# Side-chain swaps in a nanobody against an HxlR-type protein

The target is the HTH hxlR-type domain-containing protein from Theionarchaea archaeon DG-70.

Target: MIGNEGEKDGMTGKRNKNFLKLLGSKGTADILLYLEEHGATQHKEFDLPISRFTLDERLRQLLKFGLITHRLTRENVKKEWYEITDAGRKTVKHLKRLIEISAPTKAGREDE

Starting nanobody, numbered sequentially along the chain: QVQLQESGGGLVQAGGSLRLTCALSERNPRIKTYGWFRQPPGKEREFVASLITSFEITHYTDSVKGRFTISRDNAENTLYLQMNSLKTEDTAVYYCAASRWVLAIDESDFAYWGQGTQVTVSS

All structures and binding outcomes here are computed predictions, and none comes from an assay.

## CDR2, CDR3 and the target's acidic residues

The first trial is F55L+R100F+W101R. In CDR2, F55 rests against target L33, V92, K96 and I99. In CDR3, R100 forms a salt bridge with target D47, hydrogen-bonds to its backbone and touches P49, while binder W101 covers target K26, D30, P49 and I50. Set against the starting design, the variant is predicted to bind far more weakly. It cannot be placed reliably on the target, so contacts offer no explanation.

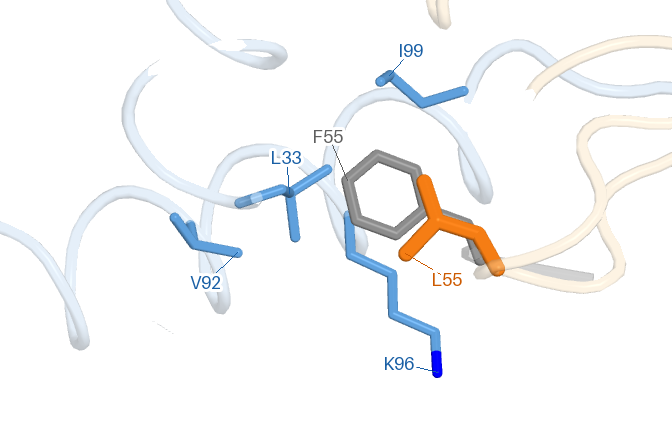
F55L overlaid on the earlier pose, with the old side chain gray, the new one orange and target L33, V92, K96 and I99 blue. Throughout, dashed lines are the polar contacts of just the one model drawn; the text follows the consensus of the predictions, so the two can differ.

R100K alone changes the arginine that meets target D47 and P49. After this swap, the modelled binder holds on far more loosely than the starting design. Again no reliable pose emerges. Lysine keeps the positive charge, so arginine's reach or its flat, hydrogen-bonding guanidinium group probably matters.

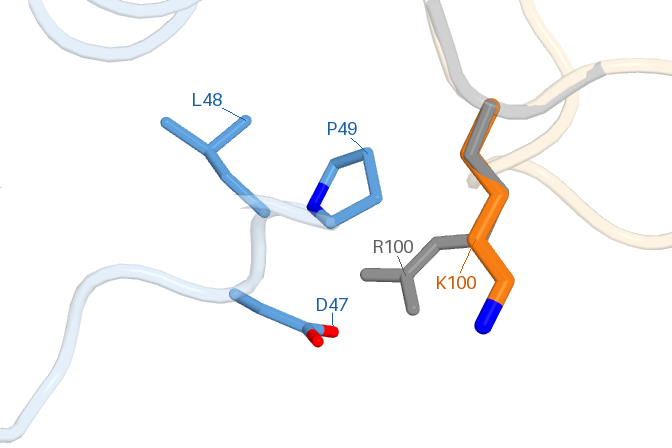
R100K overlaid on the earlier pose, beside target D47, L48 and P49.

In K32R+S54K+F55W, CDR1's K32 starts out paired with target E37, S54 grazes target L33, and F55 lies on the helical patch around target I99. Carrying these swaps, the binder is predicted to bind better and becomes the best design so far. R32 keeps the salt bridge, and K54 adds its own to target E37 while leaning on L33. W55 touches target L33, K96 and I99 but loses V92. The added charge pairing plausibly helps, though no swap is isolated.

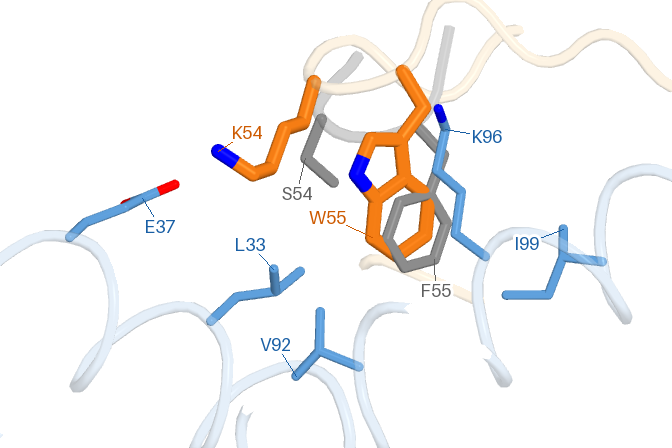
F55W and S54K with target L33, E37, V92, K96 and I99.

## Around the target's P49 loop

N28D+T53I+W101Y changes CDR1 and CDR2 residues with no lasting contact, plus the tryptophan over target K26, D30, P49 and I50. Built from the best design so far, this variant is the stronger predicted binder, and all its swaps carry forward. Y101 gives up target D30, keeps the other contacts and hydrogen-bonds to the backbone of P49. That bond may explain the gain, although D28 and I53, still without steady partners, could act indirectly.

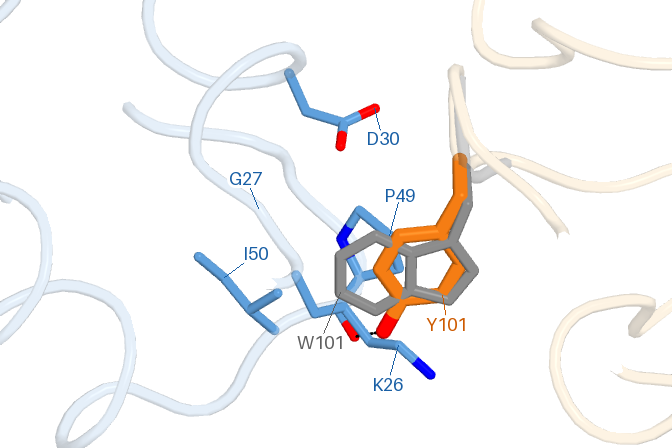
W101Y with target K26, D30, P49 and I50.

T58L+H59L+Y101N replaces that tyrosine and part of CDR2, where T58 skims target A103 and P104, and H59 hydrogen-bonds to target S102 and touches A103. Against the best design so far, computed binding is far weaker. L58 reaches target K106, L59 keeps only target A103, and N101 scarcely meets the target. Losing the ring's packing and the hydrogen bonds probably outweighs the added contact.

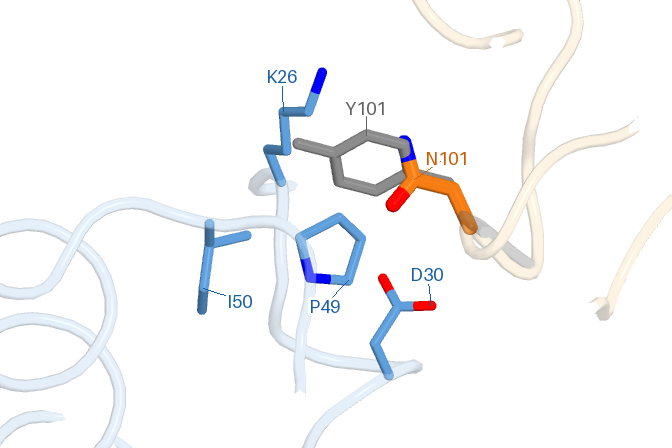
Y101N with target K26, D30, P49 and I50.

I57V+R100K+Y101F alters CDR2's contact with target I99 and E100, along with the CDR3 side chains bonded to target D47 and P49. After these swaps, the expected hold is far looser than that of the best design so far. V57 loses target E100, and K100 loses target D47. F101 packs broadly but has no hydroxyl for the backbone bond. Even conservative swaps can remove specific interactions, the likely cost here.

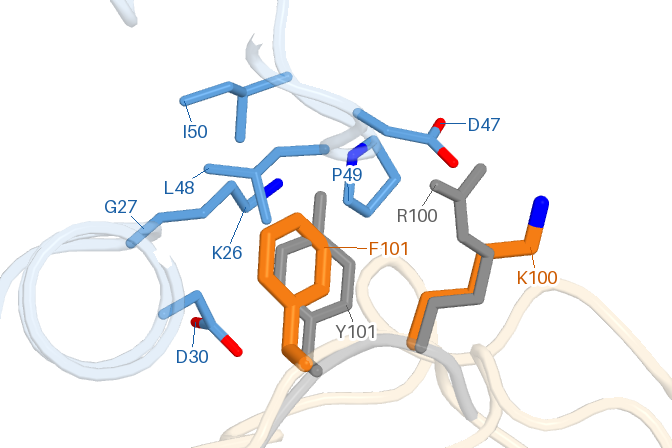
Y101F and R100K with target K26, D30, D47, P49 and I50.

E107A removes a CDR3 charge that has no steady target partner. Carrying it, the binder is predicted to bind much like the best design so far, and the swap is not kept. A107 also lacks a partner, and binder Y60 loses its contact with target P104. Neither that contact nor the glutamate appears important.

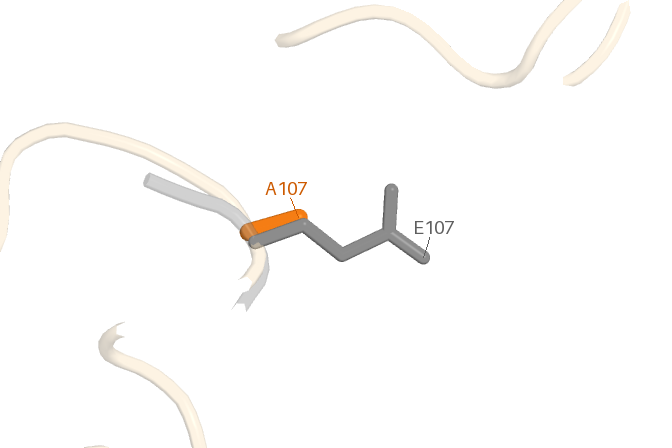
E107A, with no target residue near enough to draw.

In I52E+I57L+Y101R, CDR2's I52 initially brushes target I99, I57 lies against target I99 and E100, and Y101 sits on the target's P49 loop. Compared with the best design so far, this is much the weaker binder in the model. E52 makes no stable contact, while L57 keeps its partners. R101 pairs with target D30 but comes close to the positive K26. The pose shifts, and binder D109 loses its salt bridge to target K26, suggesting that repulsion contributes.

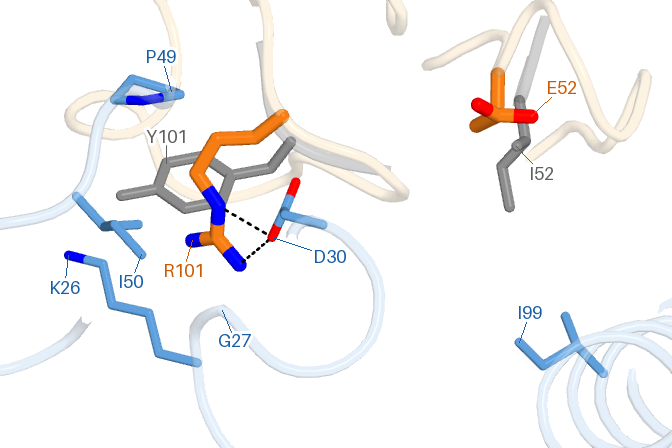
Y101R and I52E with target K26, D30, P49 and I99.

R32Y+T58P+Y101S replaces a partner of target E37, the threonine near target A103 and P104, and the ring on target P49. Against the best design so far, predicted binding is far weaker. Y32 and P58 make only glancing contacts. S101 hydrogen-bonds to target D30, while binder R100 loses its bond to the backbone of target D47. A small polar residue seemingly cannot make up for the missing ring and salt bridge.

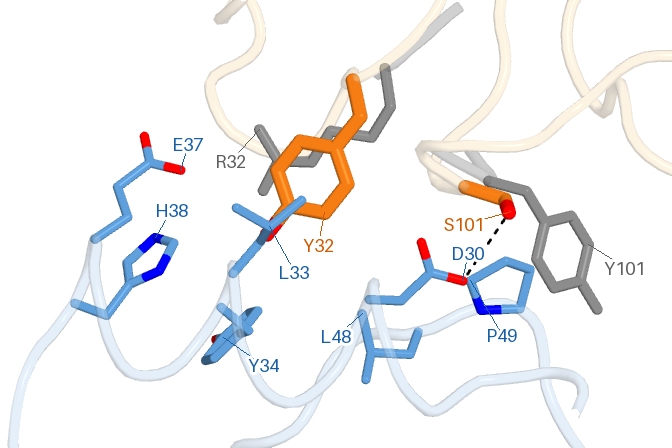
Y101S and R32Y with target D30, L33, E37 and P49.

## Target D47 and the helix around I99

R30S+H59Y+L103Y spans the CDRs: R30 pairs with target D47, H59 meets target S102 and A103, and L103 touches target I99. After these swaps, the modelled hold is looser than that of the best design so far. S30 loses the salt bridge and Y59 the hydrogen bond, though Y103 adds target A29. The extra packing may not offset those polar losses.

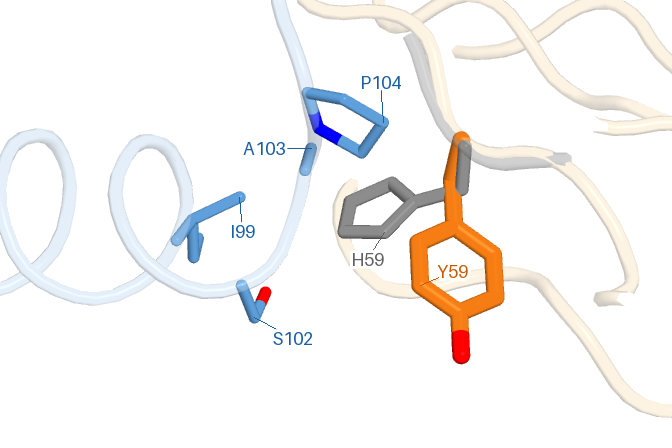
H59Y with target I99, S102, A103 and P104.

R100Y+Y101L+L103V changes the CDR3 residues facing target D47, P49 and I99. Carrying them, the binder is expected to bind far worse than the best design so far. Y100 retains only target P49, L101 touches target D30 and P49 without the backbone bond, and V103 hardly reaches the target. Both lost polar bonds and poorer packing probably count.

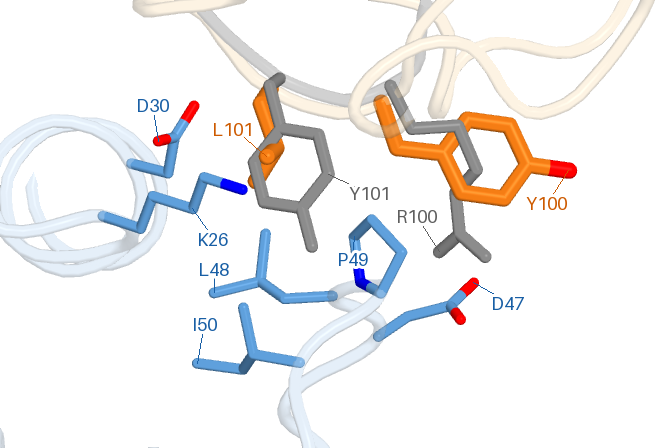
Y101L and R100Y with target K26, D30, D47, P49 and I50.

R100N alone puts a short, neutral amide in place of the arginine bonded to target D47. Built from the best design so far, it is by far the weaker predicted binder. N100 still touches target P49 but makes no bond to D47, which points to those bonds as the arginine's main contribution.

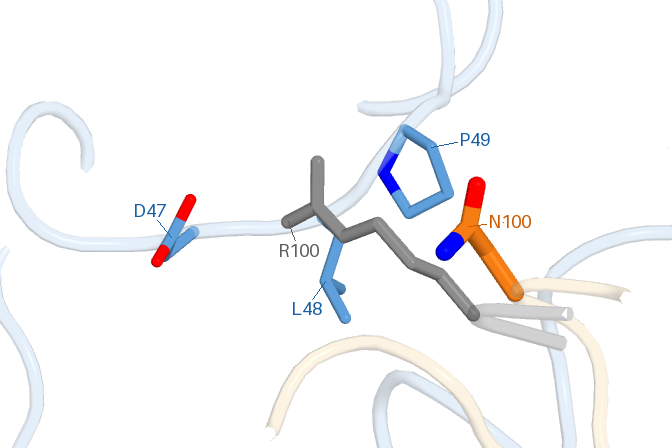
R100N with target D47, L48 and P49.

## CDR1, CDR2 and the target helices

T33V replaces a hydroxyl with a methyl at a CDR1 position with no lasting target contact. Against the best design so far, the variant is predicted to bind tighter and takes its place. V33 has no steady contact either. Elsewhere, framework K65 gains target P104, binder V102 trades packing on target D30 for A29, and binder W55 loses target I99. These contacts do not clearly explain the gain; valine may subtly reposition the loops.

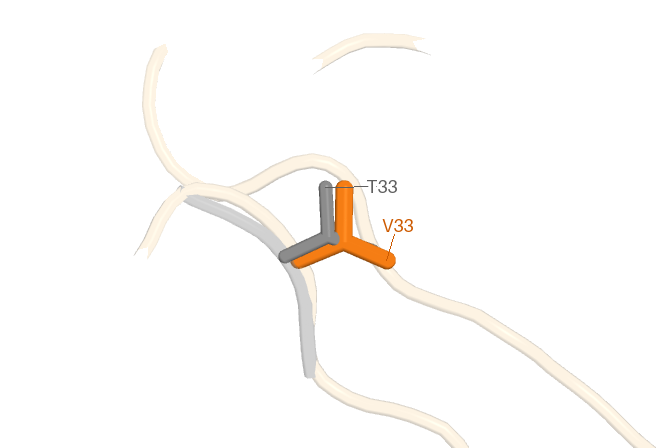
T33V, with no target residue near enough to draw.

K54S+W55F+E107G changes the lysine on target L33 and E37, the tryptophan on target L33 and K96, and the unpartnered CDR3 glutamate. After these swaps, the computed hold is far looser than that of the best design so far. F55 regains target V92 and I99, but S54 loses the salt bridge and most of its packing. That loss is a plausible cause, although the smaller ring could matter, and G107, still without contacts, could loosen CDR3.

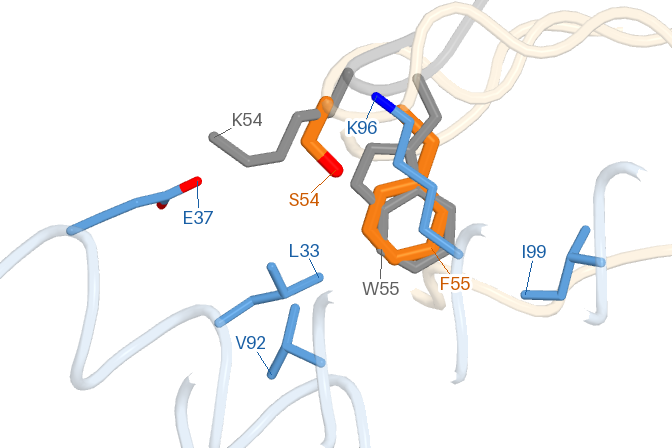
W55F and K54S with target L33, E37, V92, K96 and I99.

## Charges across the interface

R100F alone replaces the arginine that bonds to target D47 and now lies against L48 and P49. Carrying it, the binder is predicted to bind worse than the best design so far. F100 keeps only target P49, and binder Y101 stops packing there. Binder R30, R32 and W55 gain packing, apparently too little to replace the arginine's polar bonds.

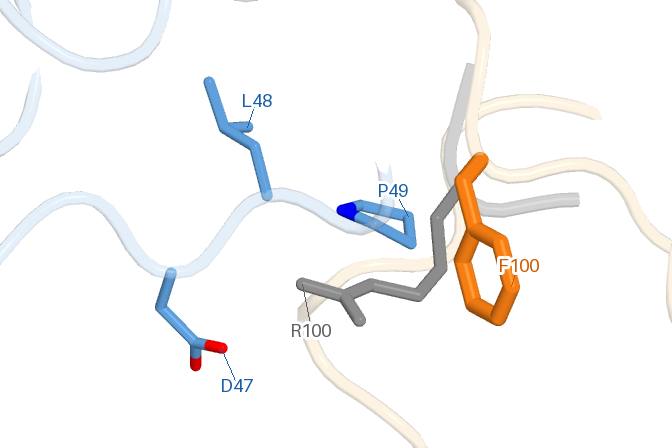
R100F with target D47, L48 and P49.

I57V+H59S+D109S shortens the CDR2 side chains on target I99, E100 and A103, and the CDR3 aspartate paired with target K26. Next to the best design so far, it is the weaker binder in the model. V57 and S59 only skim the surface, and S109 has no steady partner. Reduced packing, the missing salt bridge or both could be responsible.

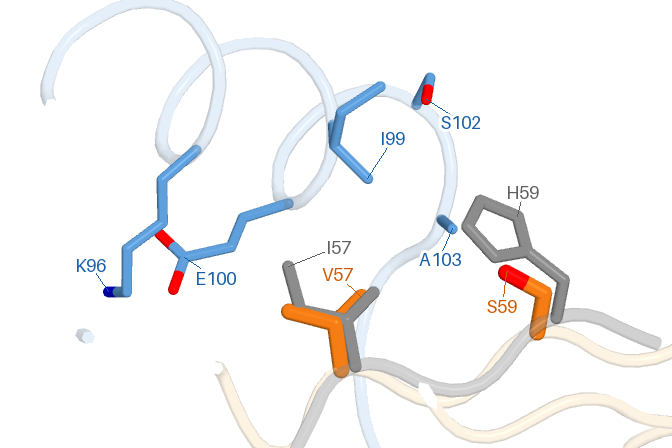
I57V and H59S with target I99, E100, S102 and A103.

R32K+R100Q+Y101R changes the residues bonded to target E37, D47 and P49, respectively. Against the best design so far, predicted binding is far weaker. K32 hardly reaches target E37, Q100 keeps only target P49, and R101 again approaches the positive target K26. Binder K54 and D109 also lose their salt bridges, so widespread loss of charge pairing is the likely reason.

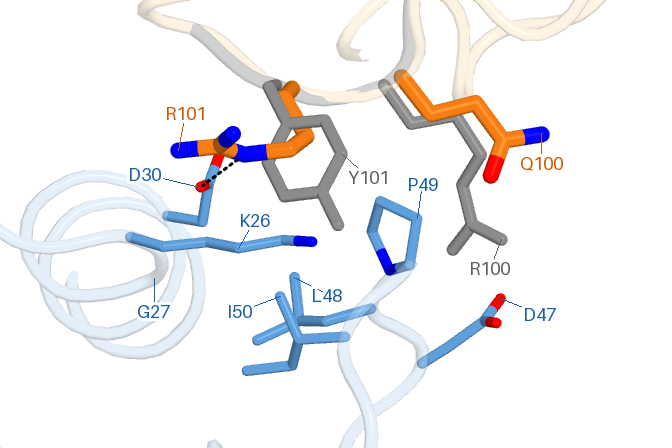
Y101R and R100Q with target K26, D30, D47, P49 and I50.

## The whole interface

The best design overall carries N28D+K32R+T33V+T53I+S54K+F55W+W101Y. It is predicted to bind far better than the start, with a confidently modelled interface.

Final nanobody: QVQLQESGGGLVQAGGSLRLTCALSERDPRIRVYGWFRQPPGKEREFVASLIIKWEITHYTDSVKGRFTISRDNAENTLYLQMNSLKTEDTAVYYCAASRYVLAIDESDFAYWGQGTQVTVSS

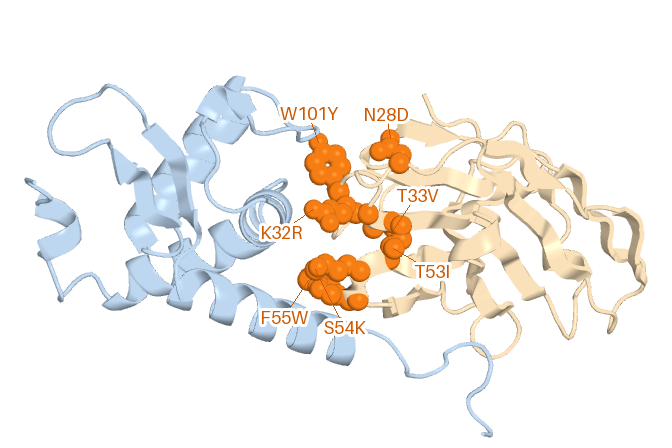
The final complex, with the target pale blue, the binder pale orange and side chains that differ from the start as orange spheres.

The predictions most clearly favor arginine at binder position 100, engaging both the side chain and backbone of target D47. Lysine, asparagine and phenylalanine each fall short there as single swaps. Valine is also favored over threonine at binder position 33, apparently for an indirect reason.

The other preferences rest on combined swaps and are less certain. They favor tyrosine at binder position 101, supplying a ring and a hydrogen bond to the target's P49 loop. They favor matched charges: binder R30 against target D47, binder R32 and K54 against target E37, and binder D109 against target K26. Binder W55, I57, H59 and L103 supply sizeable side chains for the target surface spanning L33, I99 and A103, alongside binder V102, which is never varied.

The predictions argue against shrinking these packing residues, giving up salt bridges for extra packing, or placing a positive charge beside target K26.